Student: The target is Endoribonuclease L-PSP, with this sequence: MQPIHSALAPAAIGTYSQAVRCGDIVYLSGQIPLDPQTMQLCSDEIRLQINQVFDNLDAVCKAAGGSLANLVKLTVYLVDLNHFPLVNEAMTRYFDEPYPARAAIGVSALPRGAQVEIDGVMVLPASVQG

The starting minibinder is: SKASPRDLERIVDRAYRAFEEEGGESAAPMRRILRAAAHKYPDLKALFQEENDPVFELFDRLREIRERKGPGAGAEEAKRLIREVLLEAARKN

Computed backbone of the complex, before any changes:
């Protein structure tokens, strides 16, 4: 198990890694909409929060040696499931077809008062390093 | 401190290159460049504080140019749009 770290995503401040790689598979910790430099929520606006979450996920994917295009599964946690269409809208600007597999789940609360959290799974080609 | 005209042109060039790096498929590379600029230059903070997300709207317009003109051919039009968005953000601070 190889831990993955990006200075361009919120630092891991607890008993977790930003991601871990096991063979060809990378498991990403859930991202909430923290600005990586301030470690504060980027905004109280849901659209800005969703965008920050995807920016954070991309930074971790890059540190793993890939990009968002290598994500095969996402789980979306929302305090308000009425925001789910906004996640769909944002995804058209972060992914091309085919889209990753996805679940969307309503939750009672998220850390730091976040309105959205997303985790994911990457698959990387076996010969990426050549 | 404020971004000079020379600083703005470097940000424009870097943002455009980041946009083209992944074929215009993802907003994330360009947004990363612009977010770093917004942290370094306080007059650009509005780029990431407005609920309408002007960087997201910029990305959509850049994709439209790329779709219409093909990769690279619309670089001057694209850079002009990036510059306009940066100047507007600076005016709001």
């Amino acid at each position: 198990m190889q831990p993955i770290h990006s200075a361009l995503a919120p630092a891991a401040i607890g008993t977790y890694s930003q991601a871990v790689r096991c063979g060809d598979i990378v498991y990403l910790s859930g991202q909430i909409p923290l600005d990586p430099q301030t470690m504060q929520l980027c905004s109280d606006e849901i659209r800005l929060q969703i965008n920050q979450v995807f920016d954070n996920l991309d930074a971790v994917c890059k540190a793993a040696g890939g990009s968002l295009a290598n994500l095969v599964k996402l789980t979306v946690y929302l305090v308000d499931l009425n925001h789910f269409p906004l996640v769909n809208e944002a995804m058209t600007r972060y992914f091309d077809e085919p889209y990753p597999a996805r679940a969307a789940i309503g939750v009672s609360a998220l850390p730091r008062g976040a309105q959205v959290e997303i985790d994911g799974v990457m698959v990387l080609p076996a010969s990426v390093q050549g | 401190s404020k971004a000079s005209p020379r600083d703005l042109e470097r940000i424009v060039d870097r943002a455009y290159r980041a946009f083209e790096e992944e074929g215009g498929e993802s907003a994330a590379p360009m947004r990363r460049i612009l977010r770093a600029a917004a942290h370094k230059y306080p007059d650009l903070k509005a780029l990431f504080q407005e609920e309408n997300d002007p960087v997201f709207e910029l990305f959509d317009r850049l994709r439209e140019i790329r779709e219409r003109k093909g990769p690279g051919a619309g670089a001057e039009e694209a850079k002009r749009l990036i510059r306009e968005v940066l100047l507007e953000a600076a005016r709001k601070n």

Tutor: Every structure and effect discussed here comes from computation, not measurement.

Student: Is predicted binding worse or better with R31K and E51I in the binder?

Tutor: Far worse. In the starting design, R31 on helix 2 forms a salt bridge with target D55 and a hydrogen bond to target Y94, while loop residue E51 lies against target E45. The mutant cannot be placed reliably. Lysine may be unable to span both of arginine's partners, though either substitution could be responsible.

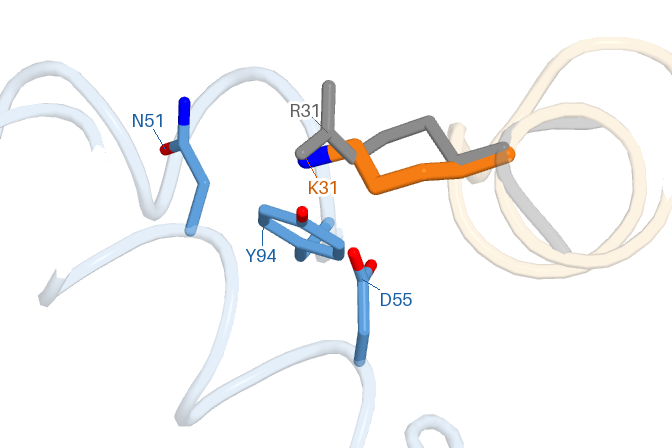
R31K overlaid on the earlier pose near target N51, D55 and Y94, with the old side chain gray, the new one orange and target residues blue. In every panel, a dashed line is a polar contact in that particular model; the description keeps to bonds found in a majority of the models.

Student: Are E51S and R63M harmful or helpful to the modelled complex?

Tutor: Harmful. Each removes a charge that sits near a like one, target E45 and R93 respectively. But methionine cannot make the hydrogen bond from R63, on helix 4, to the target's T92 backbone. With no dependable pose, that explanation stays tentative.

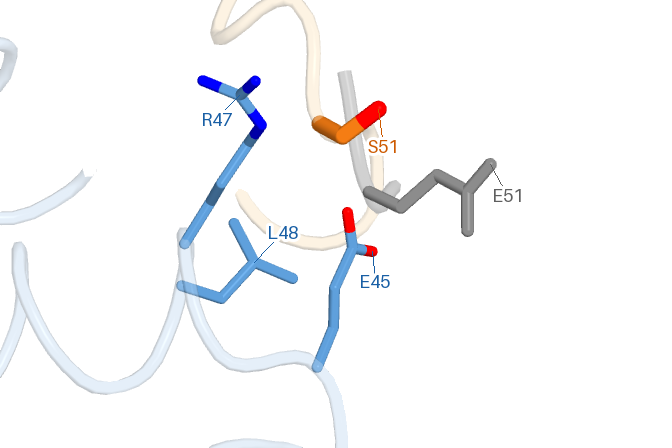
E51S beside target E45, R47 and L48.

Student: Is the S26N mutant predicted to bind more strongly?

Tutor: Yes, far more strongly, and it becomes the incumbent. The loop serine rests against target Y94, whereas asparagine donates a hydrogen bond to target D58. That link seems to settle helix 2: binder A28 and R32 gain contacts with target D55, although binder H39 loses its hydrogen bond to target Q37.

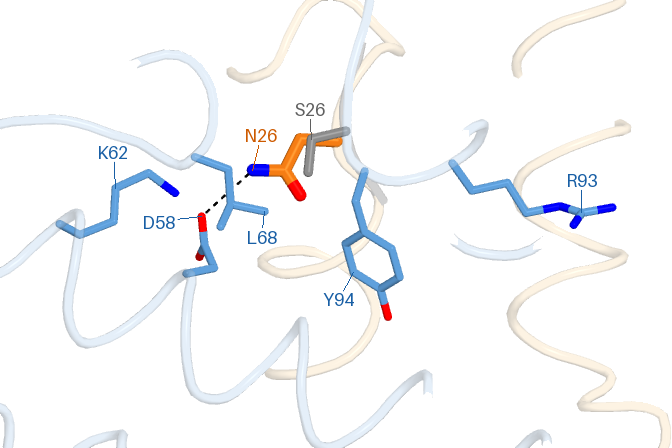
S26N among target D58, K62 and Y94.

Student: Is the mutant with H39F and R63K a poorer binder than the incumbent?

Tutor: Yes, it is predicted to be far poorer. On helix 2, phenylalanine still leans on target Q37 but lacks histidine's hydrogen bond to target D35. Lysine only grazes target T92, where arginine bonds to the backbone. Both polar losses may matter.

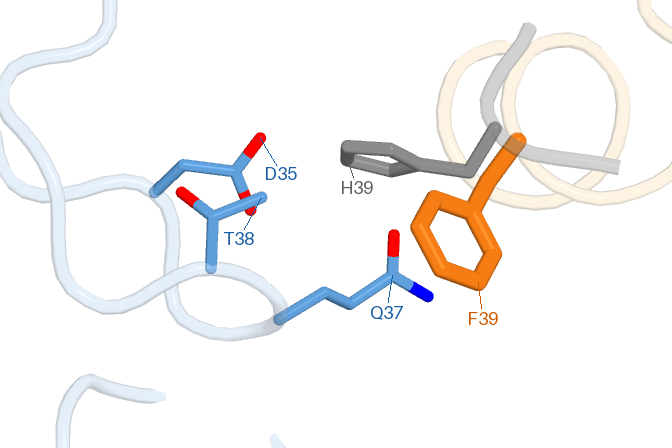
H39F near target D35, Q37 and T38.

Student: Would H39N with D60E count as affinity maturation?

Tutor: No, predicted affinity erodes. Asparagine keeps the hydrogen bond to target D35 and adds one to Q37, while the longer glutamate on helix 4 retains the salt bridge with target R93. These contacts don't explain the decline.

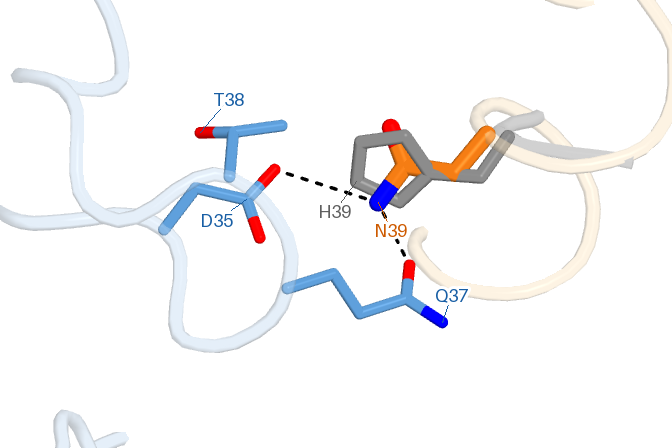
H39N near target D35, Q37 and T38.

Student: Does predicted binding get worse or better with E50D and F56M?

Tutor: Better, and both carry forward. Binder loop position 50 only brushes target L48 either way. On helix 4, methionine keeps phenylalanine's packing against target N51, R93 and Y94 but gives up A90. A flexible chain may fit here more comfortably than a rigid ring, though neither substitution is tested alone.

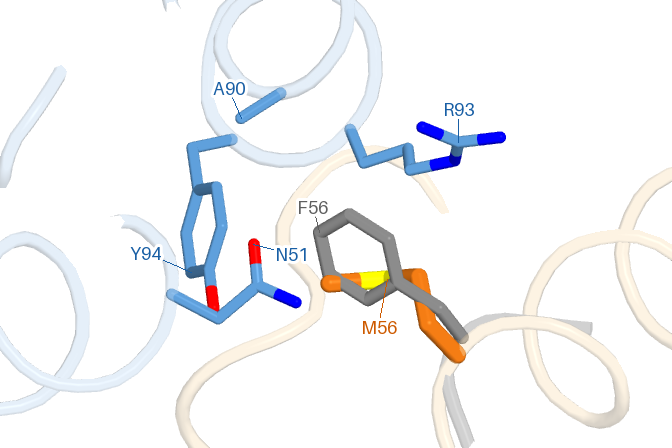
F56M among target N51, A90, R93 and Y94.

Student: Do N26Y and R31Q harm or help the complex?

Tutor: They are predicted to harm it greatly, and no reliable pose emerges. Bulky tyrosine replaces the asparagine that bonds to target D58, and neutral glutamine cannot reproduce arginine's salt bridge with target D55. Either could be costly.

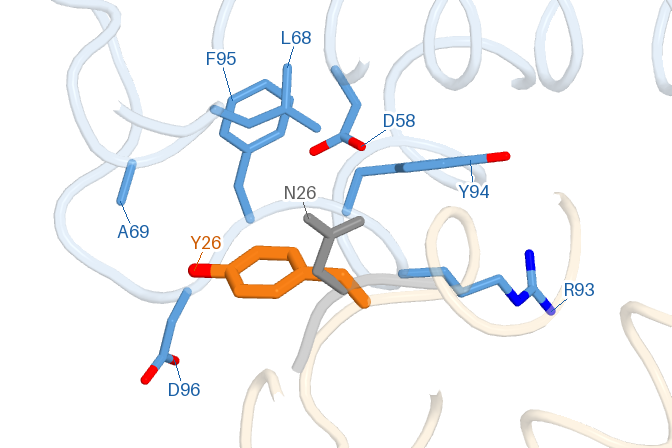
N26Y overlaid on the earlier pose near target D58, Y94 and D96.

Student: Do M56F and D60E make a stronger binder?

Tutor: No, a much weaker one is predicted. The restored phenylalanine touches target A90 again, and glutamate adds packing to its salt bridge with target R93. No lost contact explains this, but both substitutions put more bulk beside target R93, so crowding is possible.

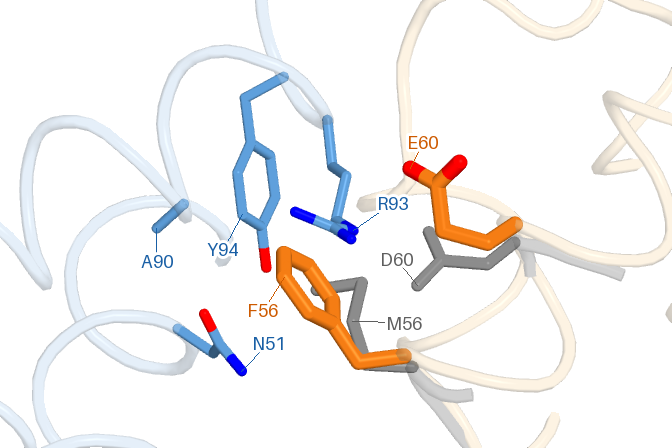
M56F and D60E beside target N51, A90, R93 and Y94.

Student: Is the mutant carrying P29K and R31Y expected to bind more poorly than the incumbent?

Tutor: Yes, much more poorly, and its pose is uncertain. P29, on helix 2, hardly reaches the target, whereas R31 engages target N51, D55 and Y94. Losing the positive charge facing D55 is a plausible cause, but removing proline could also alter the binder's backbone.

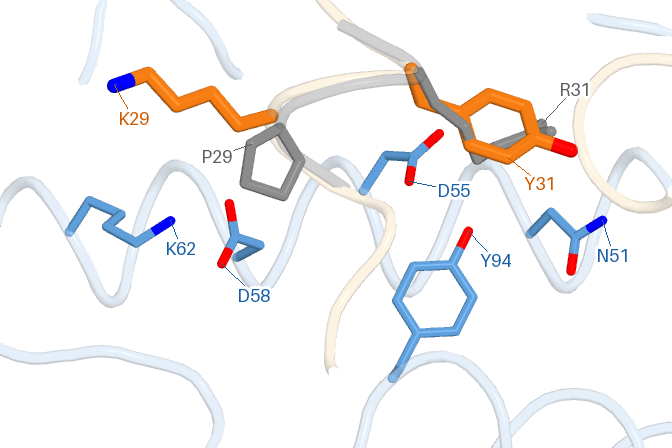
R31Y and P29K overlaid on the earlier pose near target D55, D58, K62 and Y94.

Student: Would N26H be an affinity-maturing substitution?

Tutor: No, computed affinity falls sharply. Histidine trades the hydrogen bond to target D58 for one to D96 and lies along target Y94 and F95. Binder A28 and R32 also lose their contacts with target D55. This suggests that the choice of partner matters more than simply having a hydrogen bond.

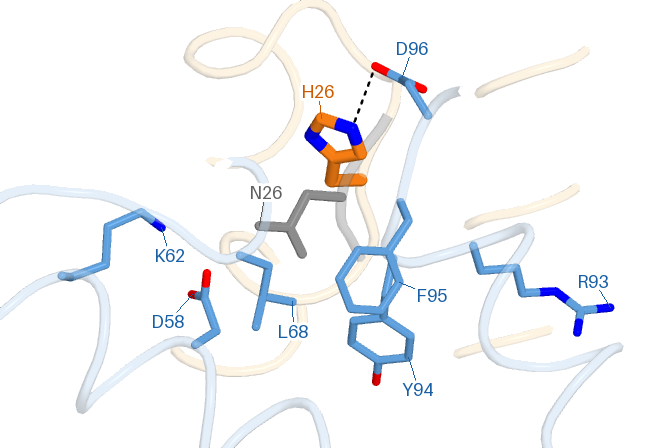
N26H among target D58, Y94, F95 and D96.

Student: Is binding worse or better with R61A?

Tutor: Neither; predicted binding is about the same, so the incumbent stays. This helix 4 position makes no lasting contact with the target as either arginine or alanine.

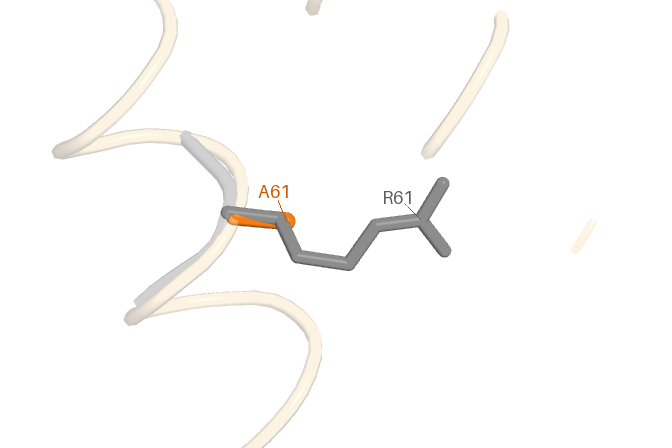
R61A, with no target residue close enough to draw.

Student: Are E25K and V85A harmful or helpful?

Tutor: Helpful in the predictions, and both join the incumbent. Binder loop residue E25 sits against the similarly negative target D96, and lysine turns that repulsion into a salt bridge. Binder R35 also switches its salt bridge from target D55 to target D35. Position 85, on helix 5, has no steady target contact, so the charge reversal is the likelier cause, though it isn't isolated.

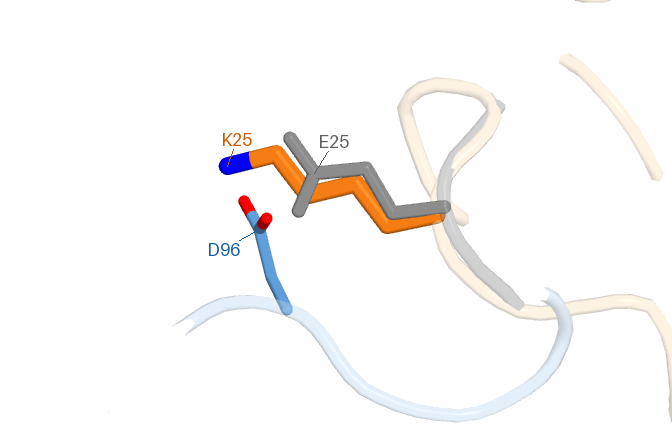
E25K beside target D96.

Student: Is the mutant with R32K and R35M a stronger binder?

Tutor: No, it is predicted to be weaker. On helix 2, lysine keeps R32's hydrogen bond to the target's D55 backbone but loses the salt bridge with D58. Methionine gives up R35's salt bridge with target D35 and hydrogen bond to Q52. This acidic surface seems to suit arginine's reach and charge.

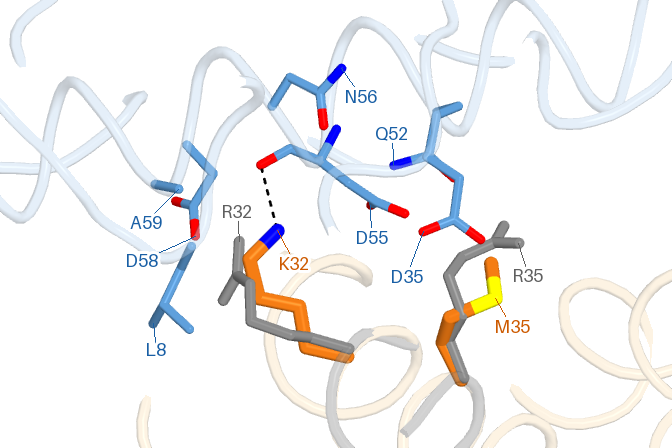
R32K and R35M near target D35, Q52, D55 and D58.

Student: Do R32H and R63W give a poorer binder than the incumbent?

Tutor: Yes, the predicted loss is large. Histidine hydrogen-bonds to target D58, but arginine's salt bridge there and its bond to the D55 backbone disappear. Tryptophan loses the bond to target T92 and finds no steady partner. Both losses may contribute.

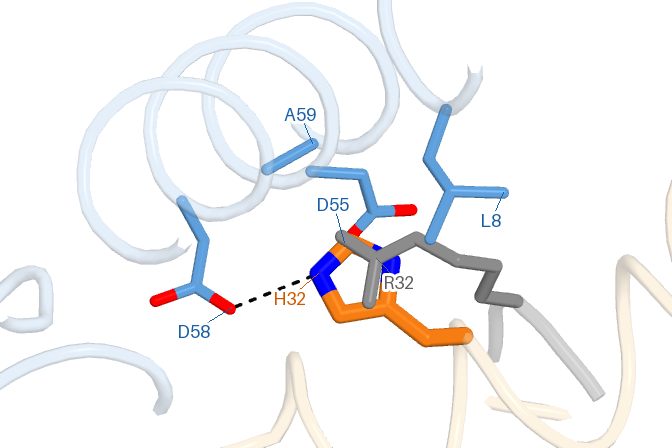
R32H near target L8, D55, D58 and A59.

Student: Would H39K with F59I mature affinity?

Tutor: No, predicted affinity drops. Lysine replaces the hydrogen bond to target D35 with a salt bridge, but binder R35 shifts from that aspartate back to target D55. On helix 4, isoleucine loses phenylalanine's packing against target R93. The new charge pair may merely displace an old one while useful packing is lost.

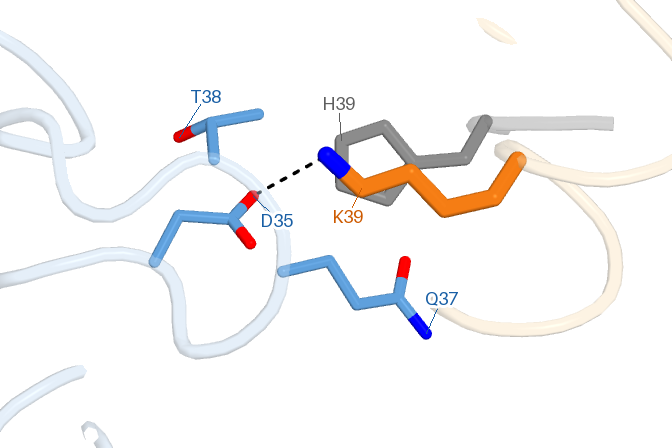
H39K near target D35, Q37 and T38.

Student: Is modelled binding worse or better with K25R and Y41F?

Tutor: Neither, and they aren't kept. Arginine preserves lysine's packing and salt bridge with target D96, suggesting that either positive side chain serves. Binder loop position 41 has no steady contact in either form.

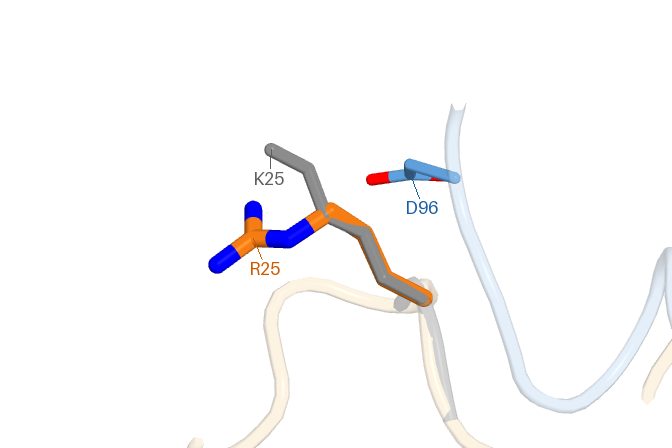
K25R beside target D96.

Student: Is A36R harmful or helpful to the predicted complex?

Tutor: Roughly neutral, so the incumbent stands. Alanine at this helix 2 position has no stable target contact, and arginine only skims target Q37.

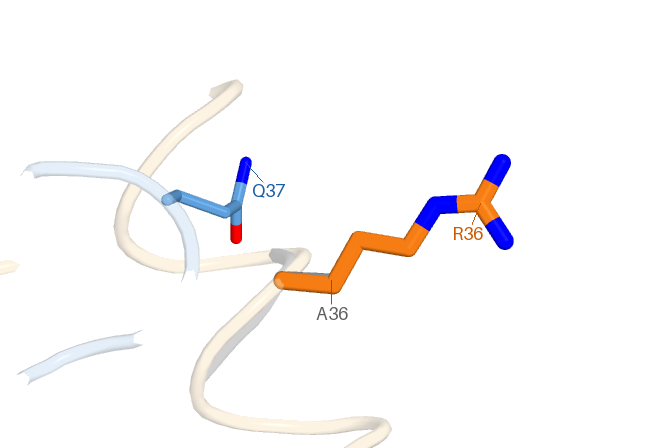
A36R beside target Q37.

Student: Which design ranks highest overall?

Tutor: The one carrying E25K, S26N, E50D, F56M and V85A, which has a confidently modelled interface and is predicted to bind far better than the start: SKASPRDLERIVDRAYRAFEEEGGKNAAPMRRILRAAAHKYPDLKALFQDENDPVMELFDRLREIRERKGPGAGAEEAKRLIREALLEAARKN

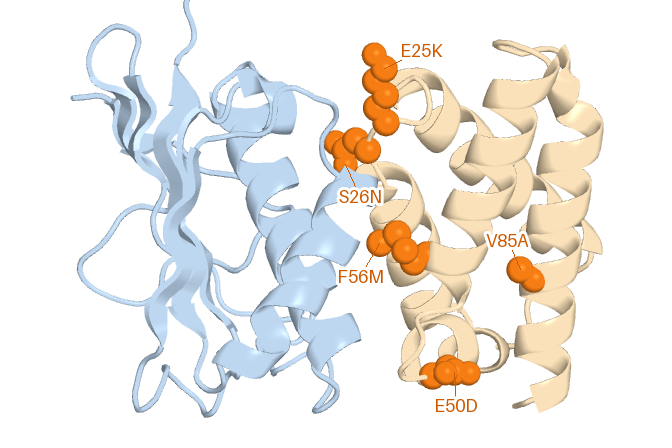
The whole final complex, with the target pale blue, the binder pale orange and side chains that differ from the start as orange spheres.

Student: What does this target want from a binder?

Tutor: The predictions favor positive charges and hydrogen-bond donors facing its aspartates. The clearest case is asparagine at binder position 26, reaching target D58. They also favor lysine or arginine at 25 for target D96, arginines at 31, 32 and 35 for target D55, D58 and D35, and histidine at 39 for target D35.

Around target R93 and Y94, they favor packing from binder M56 and F59, the short acid D60 for the salt bridge, and R63 for the target's T92 backbone. They argue against rings at binder position 26, glutamate at 60 and replacing the interface arginines. Most of these preferences come from paired substitutions, so they are less certain than the preference for N26.